How does an antibody grip a surface where acidic side chains sit among exposed hydrophobic ones and stretches of open backbone? Each carboxylate or backbone group it covers gives up water and needs a new partner, while the greasy side chains call for a close fit. That is the problem posed by this site on the bacterial glycine cleavage system H protein.

The target sequence: MTDNTLPQDRSYTSEHIWLLEDDDGFIVGISDFAQAQLQEVVYVDMPAVGDMLEAGKEFGSVESMKSVNALFSPVSGKVAATNASLEDQPGLVNSDCYGQGWIVRLRKTDAPQTAPLLSAEEYQKFLGSLA

The starting antibody Fv, with its heavy-chain and light-chain variable domains: VH: EVQLVQSGAEVKKPGSSVKVSCKASGGTFSRAMISWVRQAPGQGLEWMGGIIPIKGATNYAQKFQGRVTITADESTSTAYMELSSLRSEDTAVYYCARRGNKEDRYFIWGQGTLVTVSS VL: NFMLTQPHSVSESPGKTVTISCTRSSGSIRSTSYYWYQQRPGSAPTTVIYRGSSRPSGVPDRFSGSIDSSSNSASLTISGLKTEDEADYYCQSWDNDLDQWVFGGGTKLTVL

Computed backbone of the complex, before any changes:
Amino acid sequence: MTDNTLPQDRSYTSEHIWLLEDDDGFIVGISDFAQAQLQEVVYVDMPAVGDMLEAGKEFGSVESMKSVNALFSPVSGKVAATNASLEDQPGLVNSDCYGQGWIVRLRKTDAPQTAPLLSAEEYQKFLGSLA
Amino acid sequence: EVQLVQSGAEVKKPGSSVKVSCKASGGTFSRAMISWVRQAPGQGLEWMGGIIPIKGATNYAQKFQGRVTITADESTSTAYMELSSLRSEDTAVYYCARRGNKEDRYFIWGQGTLVTVSS
Amino acid sequence: NFMLTQPHSVSESPGKTVTISCTRSSGSIRSTSYYWYQQRPGSAPTTVIYRGSSRPSGVPDRFSGSIDSSSNSASLTISGLKTEDEADYYCQSWDNDLDQWVFGGGTKLTVL
């Protein structure tokens, strides 16, 4: 069962990436809107641990039989971890995009550069403008 | 390290079929699409189709619909491309390609298989 | 349903820099990922750039990739040209409307 409610605890980009800050750093994934557009995800192209990501630049992709969607980083930072579960269970991006379907964790920095960020409310309004 | 090893060159008559194999080694048989790409002499690269091995799901380029069949055998980590009703214009080098494993997520290419169609 | 347009050929002297363009005819360059392949005569293609700007291990850092939204193009830049860089270069992306990989027409790089 997928949860379609927008979490209020994180920020979003207009390219459908969410960014969650916690004590250990930043966690990045795709929104429910994005995963629904893809159909079944079969492959996630993730960066290597230690790679430096740049805000607003492509760091990977989420792929299905229908789509190859580029993933743009919401924040500059060094990759601390990738979601190893997506190697064997890429469908977690579909079934649990806000939880177990996370993609990368970035190291927290003193003054991280970010892409333009939207609150959950702002993102919901943005999604309404696409209809 | 993922490597793709293809079957050897073939000479075929018009109207026959060819089946080219592509064996993946050095890693798990991926969830990523294995693609088949051909290149006629002196020409560019042309995507023919692909398969997601674990699901058996296929996509074919419209030009090859009805003539190409792509399959995979997970137990041998091998994909196959069969092209039927061969014509002289099908003379080309046929490549397989797929994404590498988690450290090397770029496309890895097989060595290519020359198929010559002549009477 | 878009085309990827590359120049047919480019040439430049050893030690210099060349840029090969890959212009997307419709839809945003940012909608999908872009890949670059080098193919030497008689050899299989090899990846030199993926994810628009990432390099496989073993590819020299004089190879770089970039995306430009204003021109709706991807670019491969090769600095410090060597004679061994003489090859055909292809860009590639995915077409979400046709569910197909699309290649550019290829660019022959000559190193004089």

Structures and outcomes here are computed rather than measured, with the effect of each change inferred from a prediction of the interface. Numbering runs sequentially along each chain, not by an antibody scheme. Each round is compared with the parent, the best design so far.

What does heavy-chain M33->I do in CDR-H1? It brings a large predicted loss. The methionine lies against target M65, and with isoleucine the antibody can no longer be placed reliably. A flexible, unbranched side chain may fit here in a way that a shorter, branched one cannot.

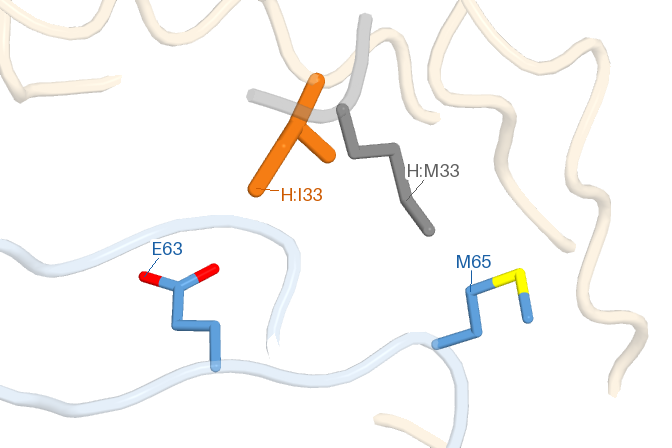
Heavy-chain M33->I near target E63 and M65, with the old side chain gray, the new one orange and target residues blue. These views use one predicted model apiece and draw its polar contacts as dashes; the description keeps to bonds found in a majority of the models.

How does heavy-chain D104->N fare alongside light-chain S33->T/W94->I? The predicted loss is large. Heavy-chain position 104 has no lasting contact either way, and the threonine keeps the serine's hydrogen bond to target E58. The tryptophan, however, covers target K66, S67 and V68 and bonds to the K66 backbone, whereas isoleucine reaches only V68. Contacts shift elsewhere too, and this round cannot assign the loss to any one change.

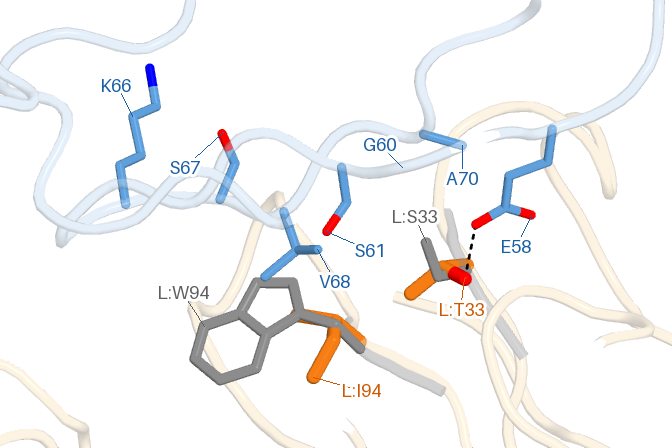
Light-chain S33->T/W94->I with target residues including E58, K66, S67 and V68.

What about heavy-chain G100->I in CDR-H3? Again the prediction is a large loss. Glycine only grazes target Y43, and the variant has no dependable placement to inspect. The loop may need glycine's flexibility, or simply lack room for a side chain.

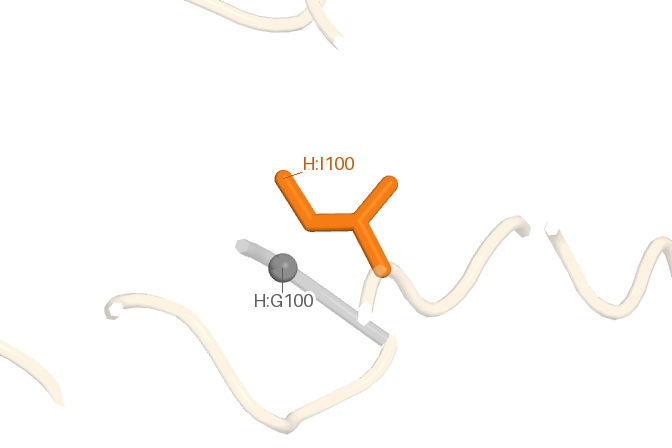
Heavy-chain G100->I, with no target residue near enough to draw.

What follows from light-chain R30->F/S33->H/N96->K? A large predicted loss does, and the antibody shifts on the target. The arginine's salt bridge to target E15, bond to the G56 backbone and contact with F72 give way to phenylalanine against A70. Histidine meets target S61 and V68 instead of E58, and lysine bonds to target N69 instead of the V68 backbone. The new contacts apparently do not replace the old, though each change's share is unknown.

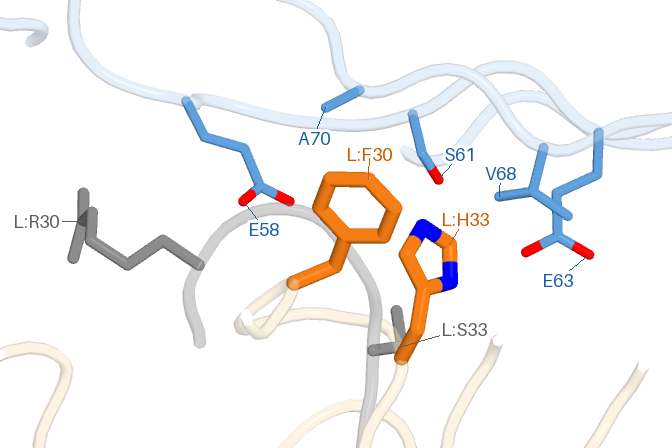
Light-chain R30->F/S33->H near target E58, S61, V68 and A70, with the parent overlaid on the new pose.

How does heavy-chain N59->D, in CDR-H2, compare? It comes out as a predicted loss. Asparagine touches target M65 and hydrogen-bonds to its backbone, while aspartate hardly reaches it. The salt bridge from heavy-chain R99 to target D45 also disappears. Aspartate has a similar shape but cannot donate a hydrogen bond, and its charge is probably unwelcome on an acidic surface.

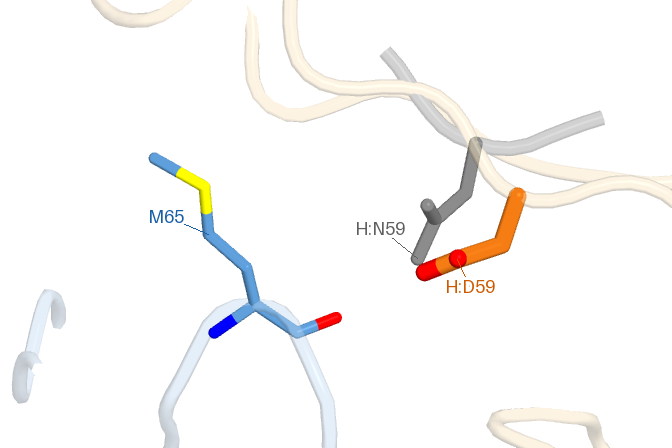
Heavy-chain N59->D beside target M65.

What happens with light-chain R51->F in CDR-L2? The result is a large predicted loss. Arginine lies across target D45, E58, F59 and G60, pairing with the D45 carboxylate and bonding to the F59 backbone. A phenyl ring can make neither polar interaction, which may be why the model finds no convincing arrangement for this variant.

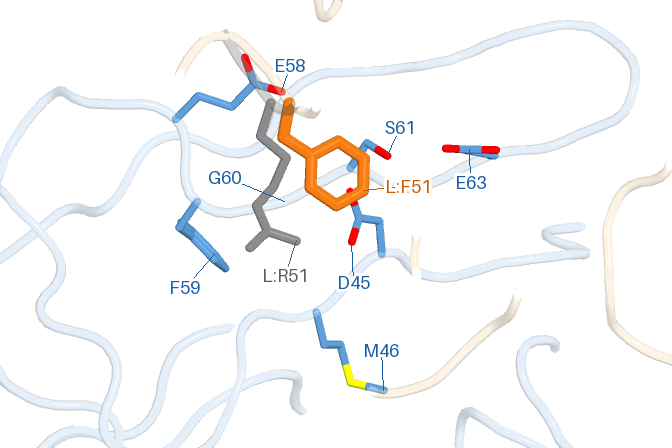
Light-chain R51->F, overlaid on the parent's pose, near target D45, E58, F59 and G60.

And light-chain Y35->H, in CDR-L1? This is a predicted gain, and it joins the parent. Tyrosine just brushes target S61 and E63, and histidine makes no persistent contact, so the contacts do not explain the result.

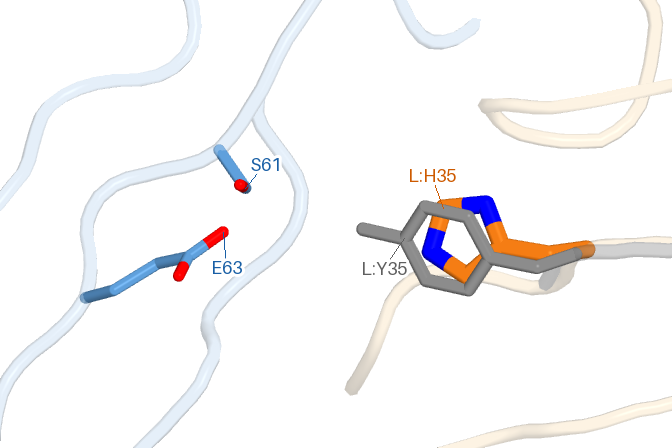
Light-chain Y35->H near target S61 and E63.

Where does light-chain D99->S, in CDR-L3, lead? It leads to a predicted gain and is carried forward. Aspartate forms a salt bridge with target K66, while serine stays against that lysine and bonds to its backbone instead. Light-chain N96 also picks up a bond to target N69. An exposed salt bridge is often worth little, and shedding a negative charge may suit this acidic target.

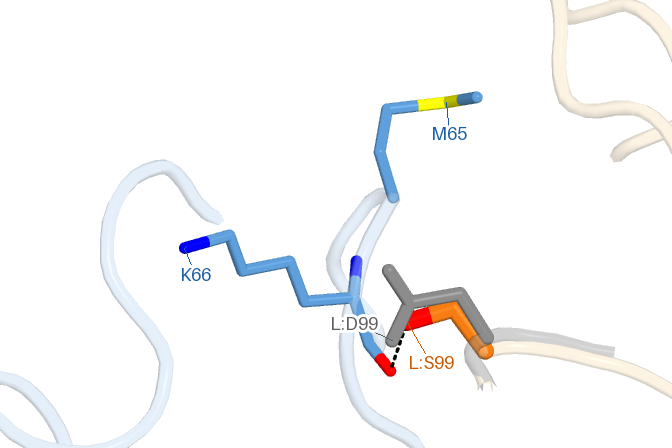
Light-chain D99->S with target M65 and K66.

What does light-chain N96->Y do in the same loop? A large loss is predicted. Tyrosine rests on target S67, V68 and N69 but lacks the asparagine's hydrogen bonds to N69 and the V68 backbone. Heavy-chain N59 also loses its bond to target M65. The compact amide seems to suit this stretch better than a broad ring.

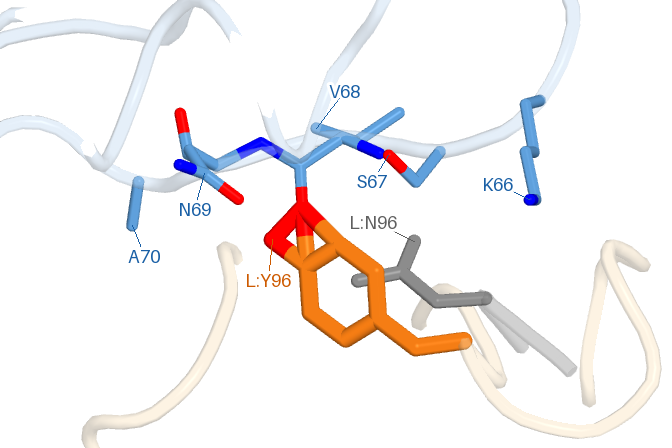
Light-chain N96->Y along target K66 through A70.

What if light-chain H35->Y restores the original residue? That gives a predicted loss, so histidine stays. Neither side chain holds a steady contact, and light-chain W101 even gains one with target V68. The preference for histidine now appears in two backgrounds, still without a visible cause.

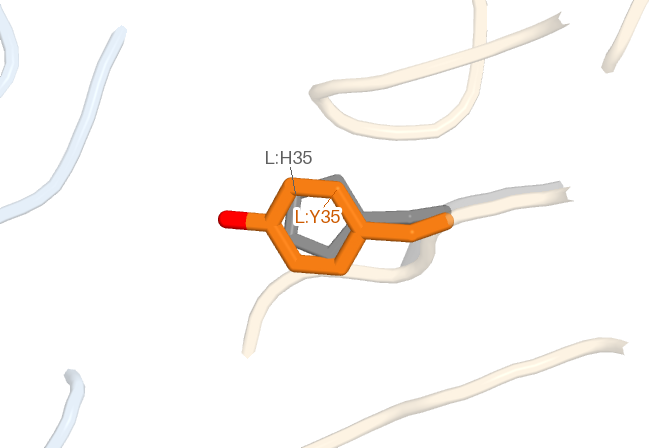
Light-chain H35->Y, with no target residue close enough to show.

How do heavy-chain E103->Y/R105->F and light-chain S53->R fare together? They produce a large predicted loss and a different pose. Heavy-chain R105 bonds to target Y43 and the backbone of V44 and M46, and forms a salt bridge with E87. Phenylalanine merely skims target V68. The other two positions go from marginal contact to none that lasts. Losing the arginine is the likeliest cause, but it is not tested alone.

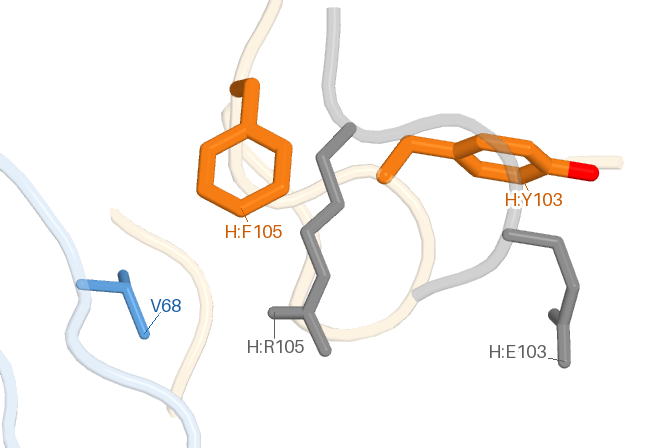
Heavy-chain E103->Y/R105->F with target V68, the parent overlaid on the new pose.

What is the effect of light-chain W94->V? The prediction is essentially unchanged, and the parent keeps tryptophan. Valine touches only target V68, giving up K66, S67 and the backbone bond, so those contacts look dispensable here. Isoleucine had the same reduced footprint in the second round, which cautions against blaming that loss on the missing tryptophan.

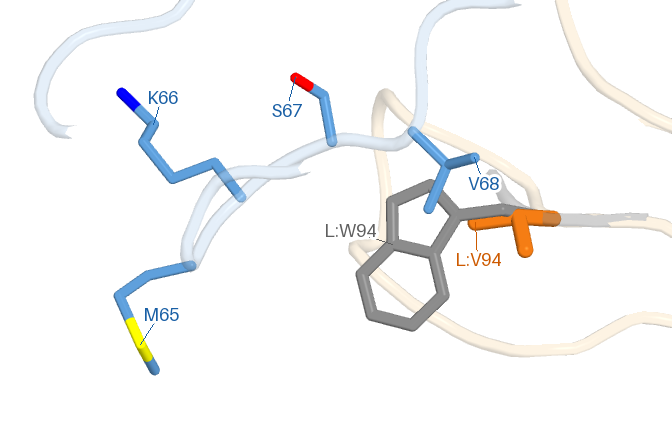
Light-chain W94->V beside target M65, K66, S67 and V68.

What comes of heavy-chain I52->L with light-chain W94->F/S99->A? The combination is a predicted gain, and all three changes are kept. Leucine reaches target V42 as well as M65, where the parent's isoleucine touches only M65. Phenylalanine still covers target K66, S67 and V68, and alanine still meets K66, although both positions lose their bonds to the K66 backbone. A better hydrophobic fit may outweigh those bonds, but no single change can take the credit.

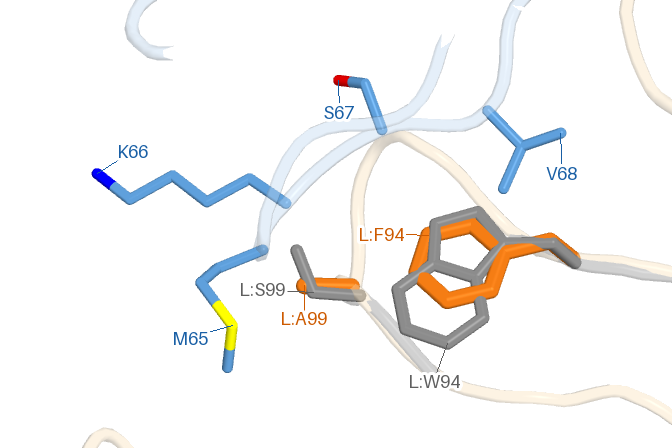
Light-chain W94->F/S99->A with target M65, K66, S67 and V68.

How does light-chain R30->L turn out? It registers a predicted loss. Leucine preserves the contact with target F72 but drops the salt bridge to E15 and the bond to the G56 backbone. Neighbouring light-chain S31 also loses its backbone bond to target A70. The arginine's polar tip evidently offers something that packing alone does not.

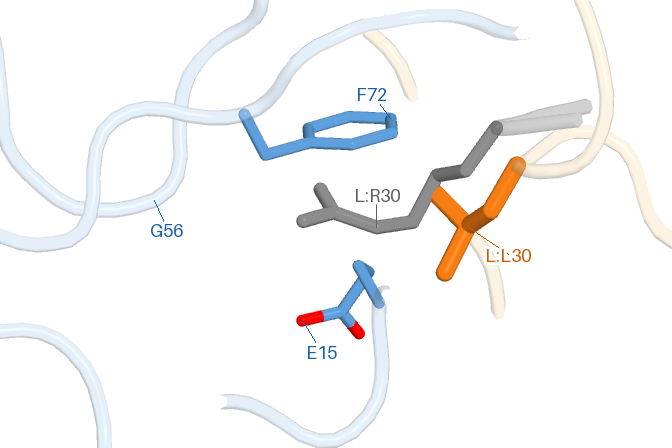
Light-chain R30->L near target E15, G56 and F72.

The best design overall comes from the thirteenth round and carries heavy-chain I52->L and light-chain Y35->H/W94->F/D99->A. It shows a large predicted gain over the start, with a confidently modelled interface.

Its sequence: VH: EVQLVQSGAEVKKPGSSVKVSCKASGGTFSRAMISWVRQAPGQGLEWMGGILPIKGATNYAQKFQGRVTITADESTSTAYMELSSLRSEDTAVYYCARRGNKEDRYFIWGQGTLVTVSS VL: NFMLTQPHSVSESPGKTVTISCTRSSGSIRSTSYHWYQQRPGSAPTTVIYRGSSRPSGVPDRFSGSIDSSSNSASLTISGLKTEDEADYYCQSFDNDLAQWVFGGGTKLTVL

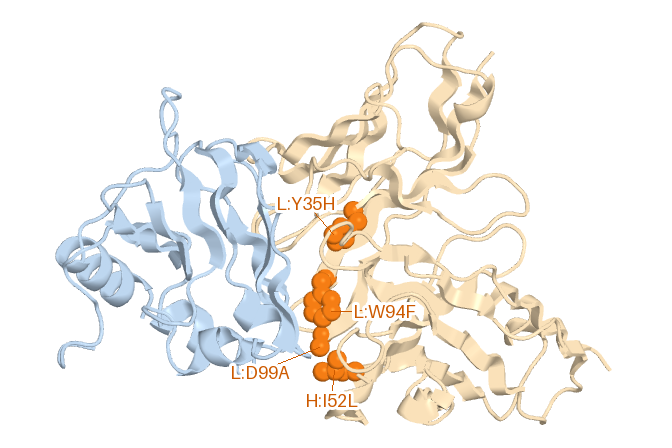
The final complex, with the target pale blue, the antibody pale orange and side chains that differ from the start as orange spheres.

Against this target, the predictions favor arginines that meet both a carboxylate and the backbone: light-chain R30 at target E15, light-chain R51 at D45 and, on less direct evidence, heavy-chain R105 at E87. Heavy-chain K55 and R99 add salt bridges but are never varied. Around target M65 and V42, the favored design uses hydrophobic heavy-chain M33 and L52, while the asparagines at heavy-chain 59 and light-chain 96 bond to exposed target backbone.

Near target K66 there is more freedom. Light-chain 94 accepts tryptophan, valine or, in combination, phenylalanine, and light-chain 99 does better small and neutral than acidic. Histidine is preferred to tyrosine at light-chain 35. The predictions argue against trading the interface arginines for hydrophobic residues, putting isoleucine at heavy-chain 33 or in place of heavy-chain G100, making heavy-chain 59 acidic, or placing a bulky ring at light-chain 96.